A lone tyrosine sits on a strand of our target, at a site otherwise built from a helical stretch, a neighboring strand and short loops. The target is a YCII-related domain-containing protein from Xanthomonas.

Here is its sequence: MVYIITLTYRVAAQALSVHLQAHQQWLRAQLDAGLFLAAGPSDDGMGGIVLAHTTDRTALERAVAADPFVVHQLVDVSVQGFTPVVRAEGFLNG

We began with this 76-residue minibinder: MSERMKEIARKFKRILEEYARLADMGYDTEAFREIARNGYRILEEGSEDDIELSYLQTKSILRLYRRAGYPVEYVD

Here is the predicted structure of the unmutated complex.
Amino acid sequence: MVYIITLTYRVAAQALSVHLQAHQQWLRAQLDAGLFLAAGPSDDGMGGIVLAHTTDRTALERAVAADPFVVHQLVDVSVQGFTPVVRAEGFLNG
Amino acid sequence: MSERMKEIARKFKRILEEYARLADMGYDTEAFREIARNGYRILEEGSEDDIELSYLQTKSILRLYRRAGYPVEYVD
């Protein structure tokens, strides 16, 4: 299943700045592990979006809970899953 | 490094210079200097993906500072 993870800033930029490096390290680790497909700041500037692919929602939620932005209560988190029944060629190898 | 990545790296350096400039003016000095130091480390040691991600994240946060009234001169 593919998951859309939306992180929405709860706090002013000062608190985000303190934890930014740790957040970047966490994100890199999850990309390297293959759990995350893509990530980036949202176009409205109010947060970030992560795409993930897994069969284990509980493991995904643990990984998301380990985000320093989540640990320090800097963001609201939304997790929505879907099955990509219709998809472009090459998306997730078919 | 591709021309696209050279352009991203140049933009990232400008973002980091802006954080350093704001720190020199006395705004959140420790945090901004740390962002600049870490950004320069990523430029020298990071993968191209690390560079691009850090550029986008630091730019996004700098835009929040601008909306909060900080005298940000560059955030494009």

Every structure and outcome here reflects a computer prediction of the interface, with nothing measured at the bench.

At the start, the binder's third helix made most of the contacts, from D50 beside target R28 to Y65 beside target A13, while its second helix touched target S17 and Q21. I'll always flag target residues as such; the others belong to the binder. Each mutant was made from, and compared with, the best design so far, the current lead.

## Mutant 1: S60Q

S60, on helix 3, only grazed target Y9, P41 and G45. S60Q was predicted to be highly beneficial for binding, and became the current lead. The glutamine hydrogen-bonded to target Y9 and the backbone of target G47, and rested against target Y9 and G45. Its extra length probably reached polar partners that serine could not.

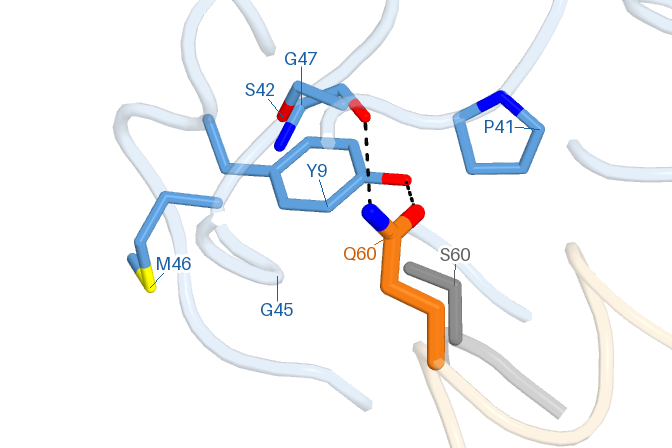
S60Q, with the old side chain gray, the new one orange, and target residues including Y9, G45 and G47 blue. Throughout, dashed lines are the polar contacts of just the one model drawn; the text counts only contacts that most of the models share.

## Mutant 2: L53Y, Q57L

On helix 3, L53 skimmed target L27 and A39 through P41, while Q57 touched target L20 and hydrogen-bonded to target Q24. The predicted binding outlook was positive, and both mutations were kept. Y53 hydrogen-bonded to target H23 and lay against target Q24, L27, G40 and P41, while L57 met target L20. Fuller packing and a better hydrophobic match may both have helped.

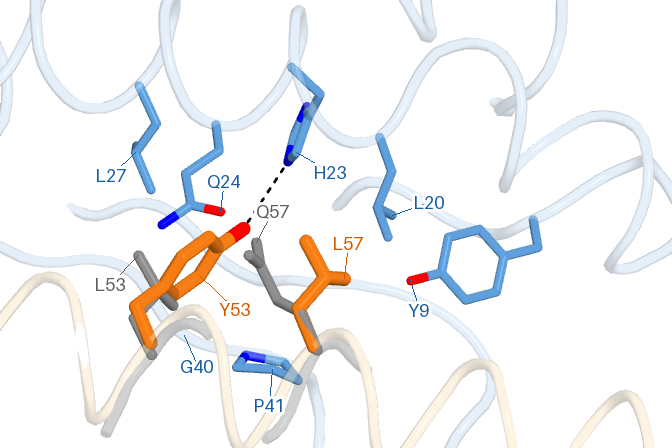
L53Y and Q57L near target L20, H23, L27 and P41.

## Mutant 3: I35H, I42T, I61W

On helix 2, I35 touched target L20 and I42 brushed target Q24; on helix 3, I61 contacted target Y9, L16 and L20. So here's the deal: predicted binding was far worse. No reliable pose emerged, so crowding by tryptophan is only a guess.

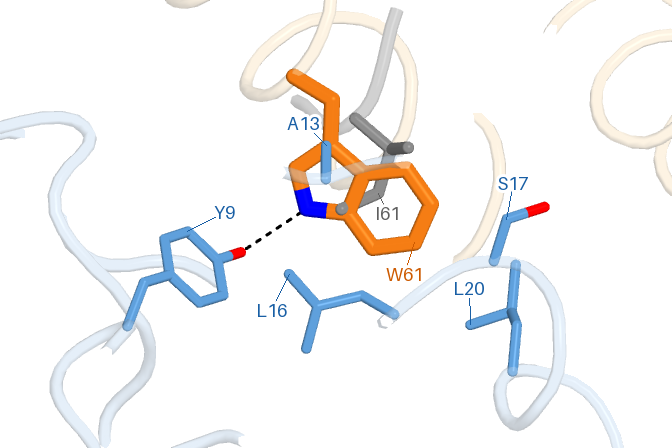
I61W near target Y9, L16 and L20.

## Mutant 4: E34G, N38F

Both helix 2 residues faced target Q21, E34 glancingly and N38 through a hydrogen bond. The pair was predicted to be neutral for binding, and was not kept. G34 made no lasting contact, while F38 spread over target L20, Q21 and Q24.

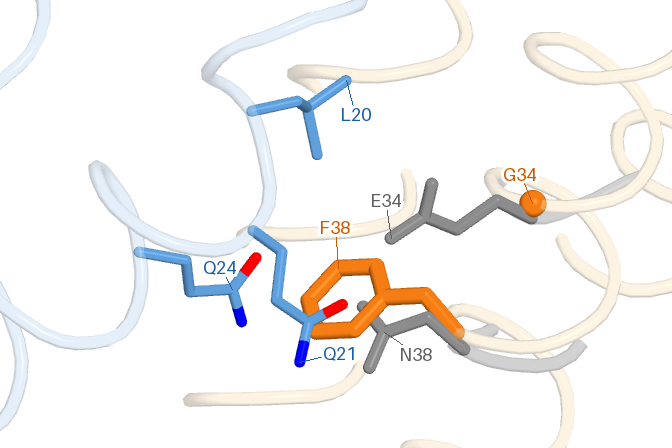
E34G and N38F with target L20, Q21 and Q24.

## Mutant 5: N38F

Here only N38, hydrogen-bonded to target Q21, changed. The computed binding outlook was neutral, and the current lead stood. F38 again covered target L20, Q21 and Q24, perhaps just offsetting the lost hydrogen bond and I35's lost contact with target L20. E34G apparently mattered little.

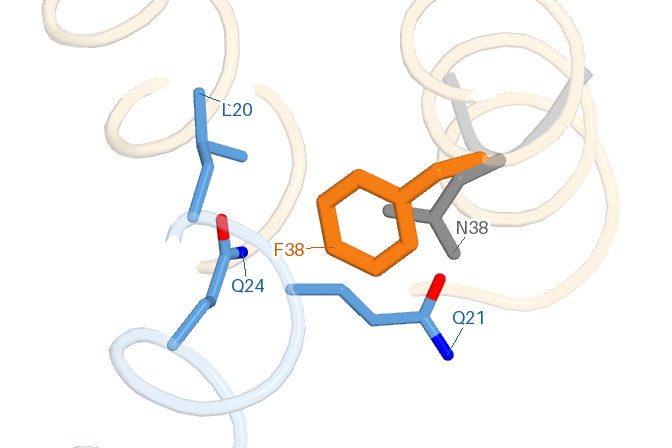
N38F beside target L20, Q21 and Q24.

## Mutant 6: Y53S

Y53 hydrogen-bonded to target H23 and covered target Q24, L27, G40 and P41. Put simply, this mutant was predicted to bind worse. Serine held no steady contact, presumably being too short to span the gap.

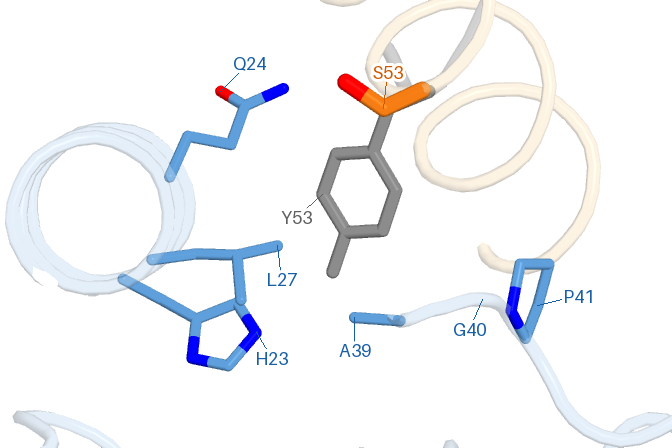
Y53S near target H23, L27 and P41.

## Mutant 7: N38S, L57K

N38 hydrogen-bonded to target Q21, and L57 leaned on target L20. These mutations were predicted to be severely detrimental to binding. With no dependable pose, contacts can't explain why, though burying lysine's charge beside a leucine could be costly.

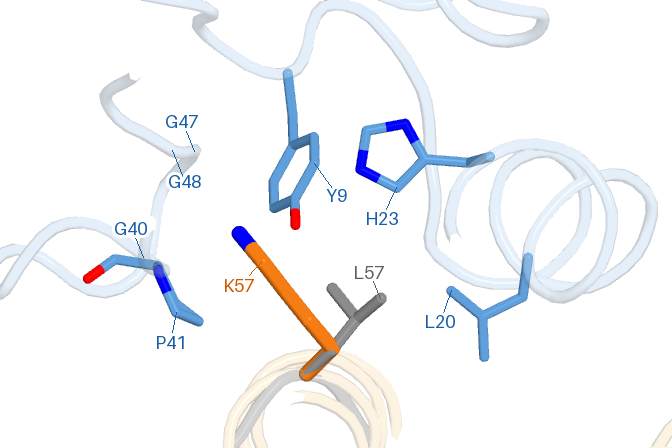
L57K, overlaid on the earlier design's pose, near target Y9, L20 and H23.

## Mutant 8: N38F, A68E

N38 still engaged target Q21, while A68, late in helix 3, had no steady partner. The modelled binding outlook was positive, and both mutations joined the current lead. F38 covered its familiar patch, and E68 touched target A12 and hydrogen-bonded to the backbone of target A13. Elsewhere, S47 gained a hydrogen bond to target R28, as did D50 to target Q24.

Since N38F alone was neutral, A68E probably made the difference, possibly together with F38. Target A13 begins a helix, where exposed backbone amides generally welcome a carboxylate.

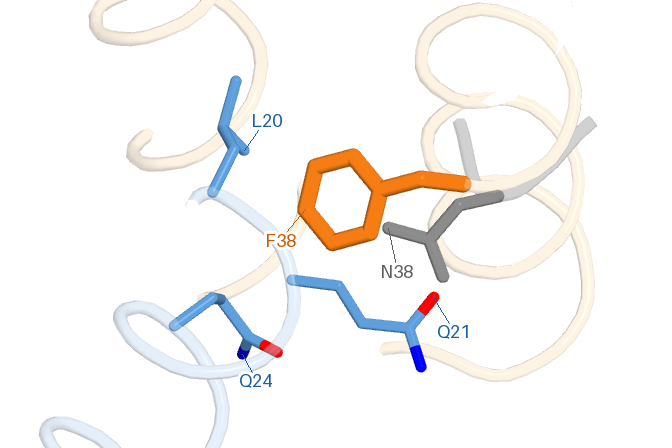
N38F with target L20, Q21 and Q24.

## Mutant 9: Y53T, I61Q

Y53 lay against target H23, L27, G40 and P41, and I61 against target L20. Here's how that went: predicted binding was far worse. T53 touched only target Q24, while Q61 hydrogen-bonded to target S17 and the backbone of target A13. The new polar contacts apparently couldn't replace the lost packing.

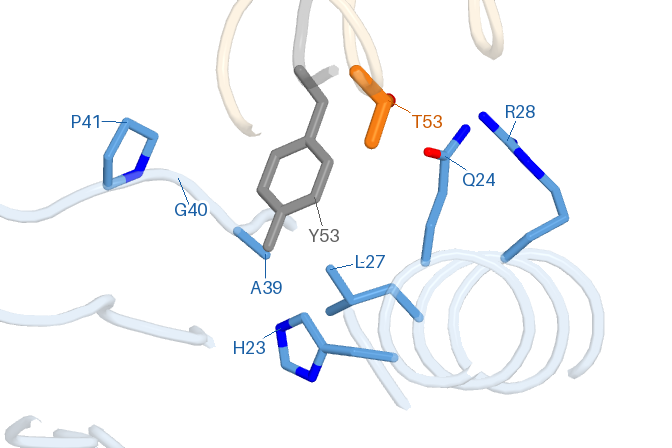
Y53T near target H23, Q24 and L27.

## Mutant 10: Y53N, E68F

Y53 hydrogen-bonded to target H23, and E68 to the backbone of target A13. The pair was expected to be highly detrimental to binding. N53 merely skimmed the patch around target L27, and F68 hardly reached target A13. Losing the hydrogen bonds and the tyrosine's packing probably contributed.

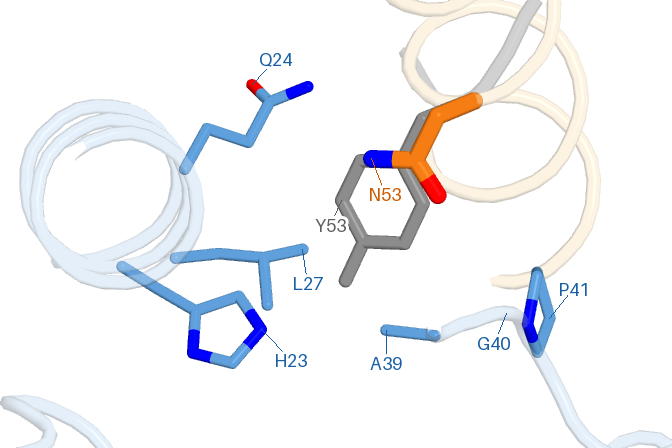
Y53N near target H23, L27 and P41.

## Mutant 11: L57I, Q60S

L57 touched target L20, while Q60 hydrogen-bonded to target Y9 and the backbone of target S42 and G47. The predicted binding outlook was strongly negative. I57 kept target L20 and added target F69, but S60 only brushed target P41 and G45. Undoing the first mutation was the likelier cause, although L57I wasn't tested alone.

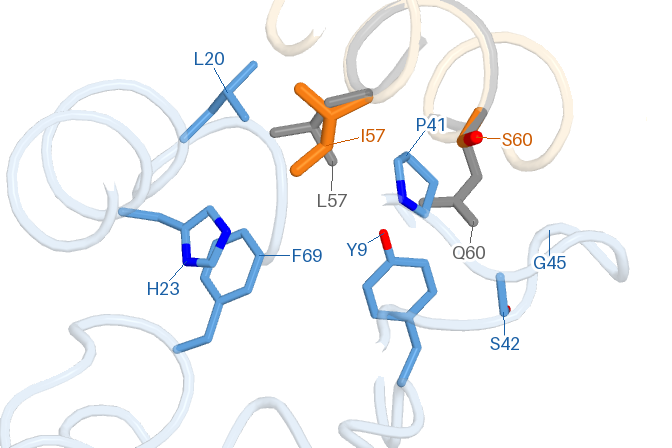
L57I and Q60S near target Y9, L20, G45 and F69.

## Mutant 12: I35V, L64M, V75I

I35 touched target S17, L64 on helix 3 touched target Y9 and M46, and V75 in the tail had no steady contact. So here's the deal with this trio: it was predicted to bind better, and became the current lead. V35 met target S17 and L20, M64 settled against target Y9, A13 and L16, and I75 stayed unengaged. Flexible methionine and smaller valine may have allowed a closer fit, but neither was isolated.

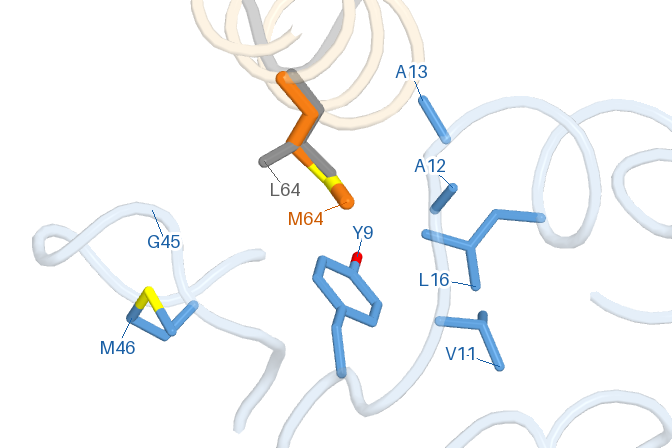
L64M near target Y9, A13, L16 and M46.

## Mutant 13: D50Q, I61G, E68M

D50 formed a salt bridge with target R28, I61 contacted target A13, L16 and L20, and E68 held the backbone of target A13. The combination was predicted to be very detrimental to binding. It gave no trustworthy pose to explain this, though it removed negative charges and put a helix-weakening glycine in helix 3.

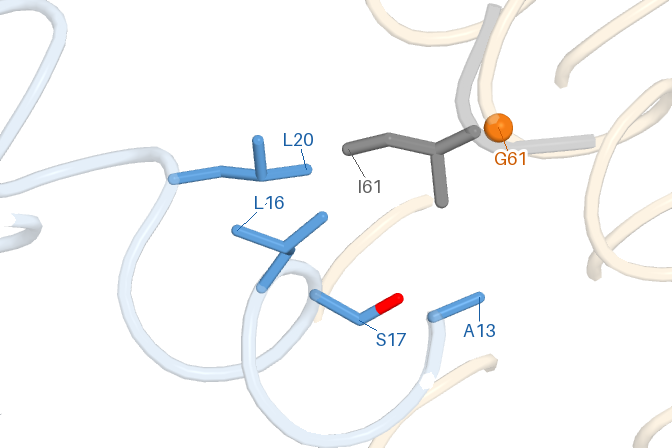
I61G, overlaid on the earlier design's pose, near target A13, L16 and L20.

## Mutant 14: L57Y, E68A

L57 rested on target L20, and E68 engaged target A12 and A13. The computed binding outlook was sharply negative. Y57 reached target L20 and P41, but V35 and F38 lost target L20, and A68 had no steady partner. The bulkier ring may have displaced helix 2, compounding the lost backbone hydrogen bond.

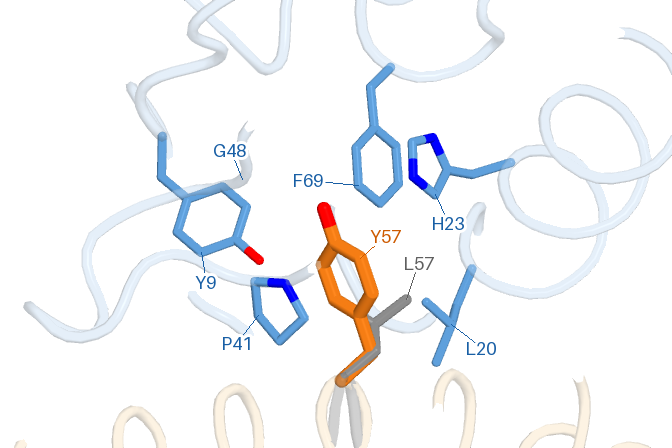
L57Y near target L20, H23 and P41.

## Mutant 15: Q60F, M64F, Y65F

Q60 and M64 both contacted target Y9, while Y65 hydrogen-bonded to target S17 and the backbone of target Q14. In short, this mutant was predicted to bind far worse. It couldn't be placed with confidence, so crowding and lost hydrogen bonds remain conjectures.

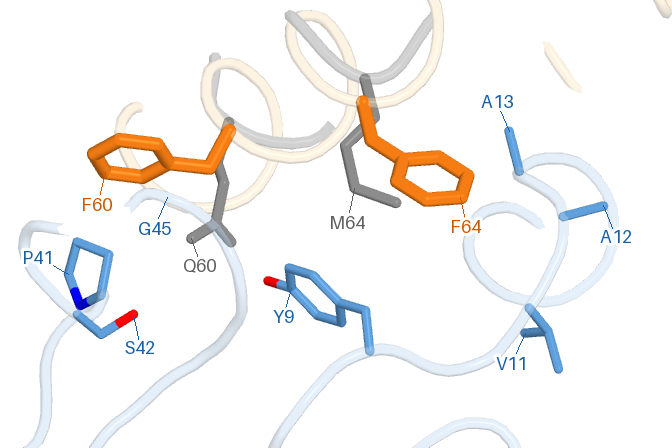
Q60F and M64F near target Y9, A13 and G45.

## Mutant 16: Y53H, E68V

Y53 was hydrogen-bonded to target H23, and E68 to the backbone of target A13. These mutations were modelled as strongly detrimental to binding. H53 touched target Q24 and L27 but missed target H23, G40 and P41, and V68 made no lasting contact. Histidine probably lacked tyrosine's reach, and valine's side chain cannot hydrogen-bond.

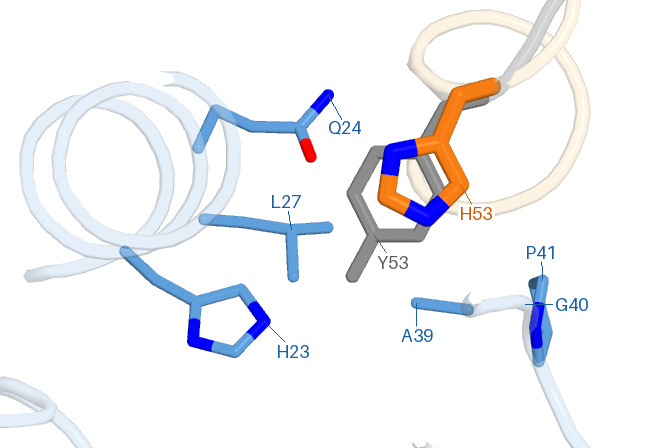
Y53H near target H23, Q24 and L27.

## Mutant 17: V35F, E68Y

V35 sat against target S17 and L20, and E68 against target A12 and A13. The predicted binding outlook was very negative. F35 added target L16, but Y68 only grazed target V11, and S47 lost its hydrogen bond to target R28. Losing the glutamate may have outweighed any extra packing.

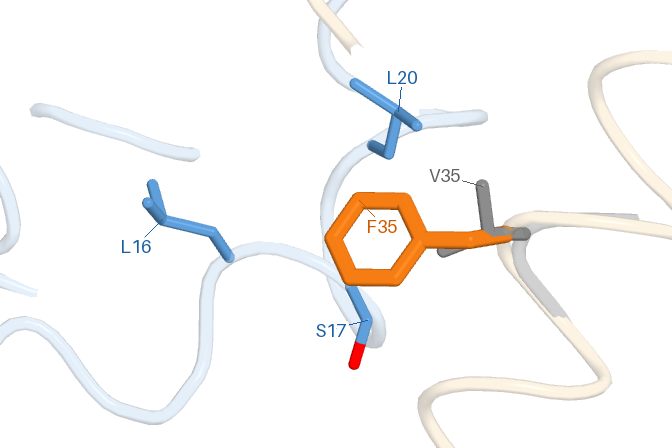
V35F beside target L16, S17 and L20.

## Mutant 18: V35R, R41K

On helix 2, V35 touched target S17 and L20, and R41 hydrogen-bonded to target Q21. Here's the upshot: predicted binding was far worse. R35 kept valine's partners, but K41 let go of the target, and F38 lost target L20. Helix 2 may have been seated less well, through either mutation.

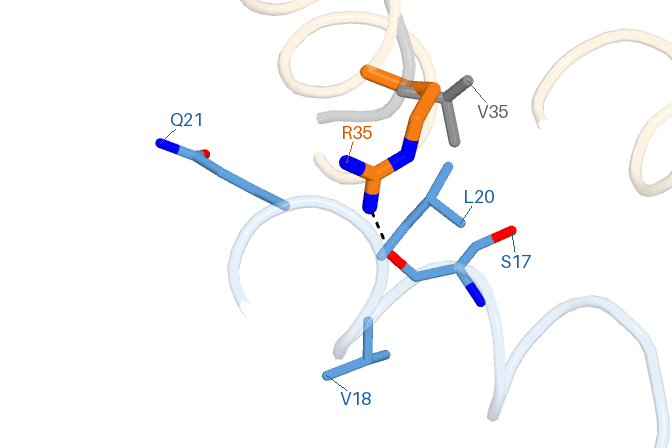
V35R near target S17, L20 and Q21.

## Mutant 19: D50E, Q60F

D50 engaged target Q24 and R28, while Q60 hydrogen-bonded to target Y9 and the backbone of target G47. The pair was predicted to be highly detrimental to binding. E50 kept the salt bridge but lost target Q24; F60 touched target Y9 and G45 without hydrogen bonding. Preserving charge and packing was apparently not enough.

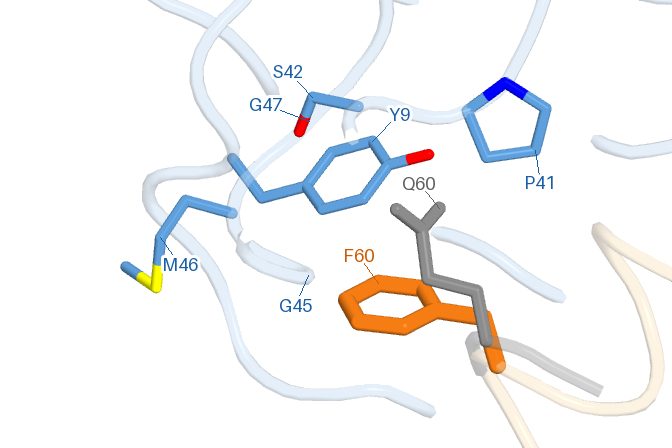
Q60F near target Y9, G45 and G47.

## What this target wants

The best design overall was mutant 12, carrying I35V, N38F, L53Y, Q57L, S60Q, L64M, A68E and V75I. It had a confidently modelled interface and was predicted to bind far better than the starting design.

Here is its sequence: MSERMKEIARKFKRILEEYARLADMGYDTEAFREVARFGYRILEEGSEDDIEYSYLLTKQILRMYRREGYPVEYID

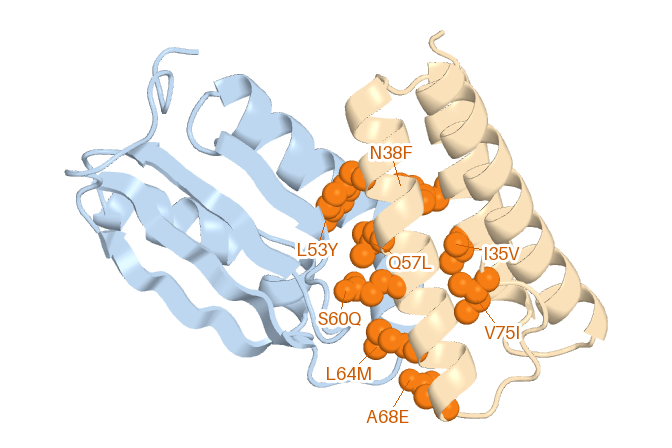
The final complex, with the target pale blue, the binder pale orange, and side chains changed from the start as orange spheres.

The predictions favored an interface carried by helix 3, with well-placed polar groups around a hydrophobic middle. The clearest cases were glutamine at 60, reaching target Y9 and the backbone of target G47, and tyrosine at 53, reaching target H23 while covering target L27 and P41. Glutamate at 68 appeared to suit the helix start at target A13. D50 paired with target R28, and Y65 with target Q14 and S17, though neither was tested alone.

In the middle, the predictions favored medium-sized nonpolar side chains, L57, I61 and M64, over target L20, L16 and Y9, supported by V35, F38 and R41 from helix 2. They disfavored shorter side chains at 53 and serine or phenylalanine at 60. On the less certain evidence of combined mutations, they also argued against charge or extra bulk at 35 and 57, and against giving up isoleucine at 61 or glutamate at 68.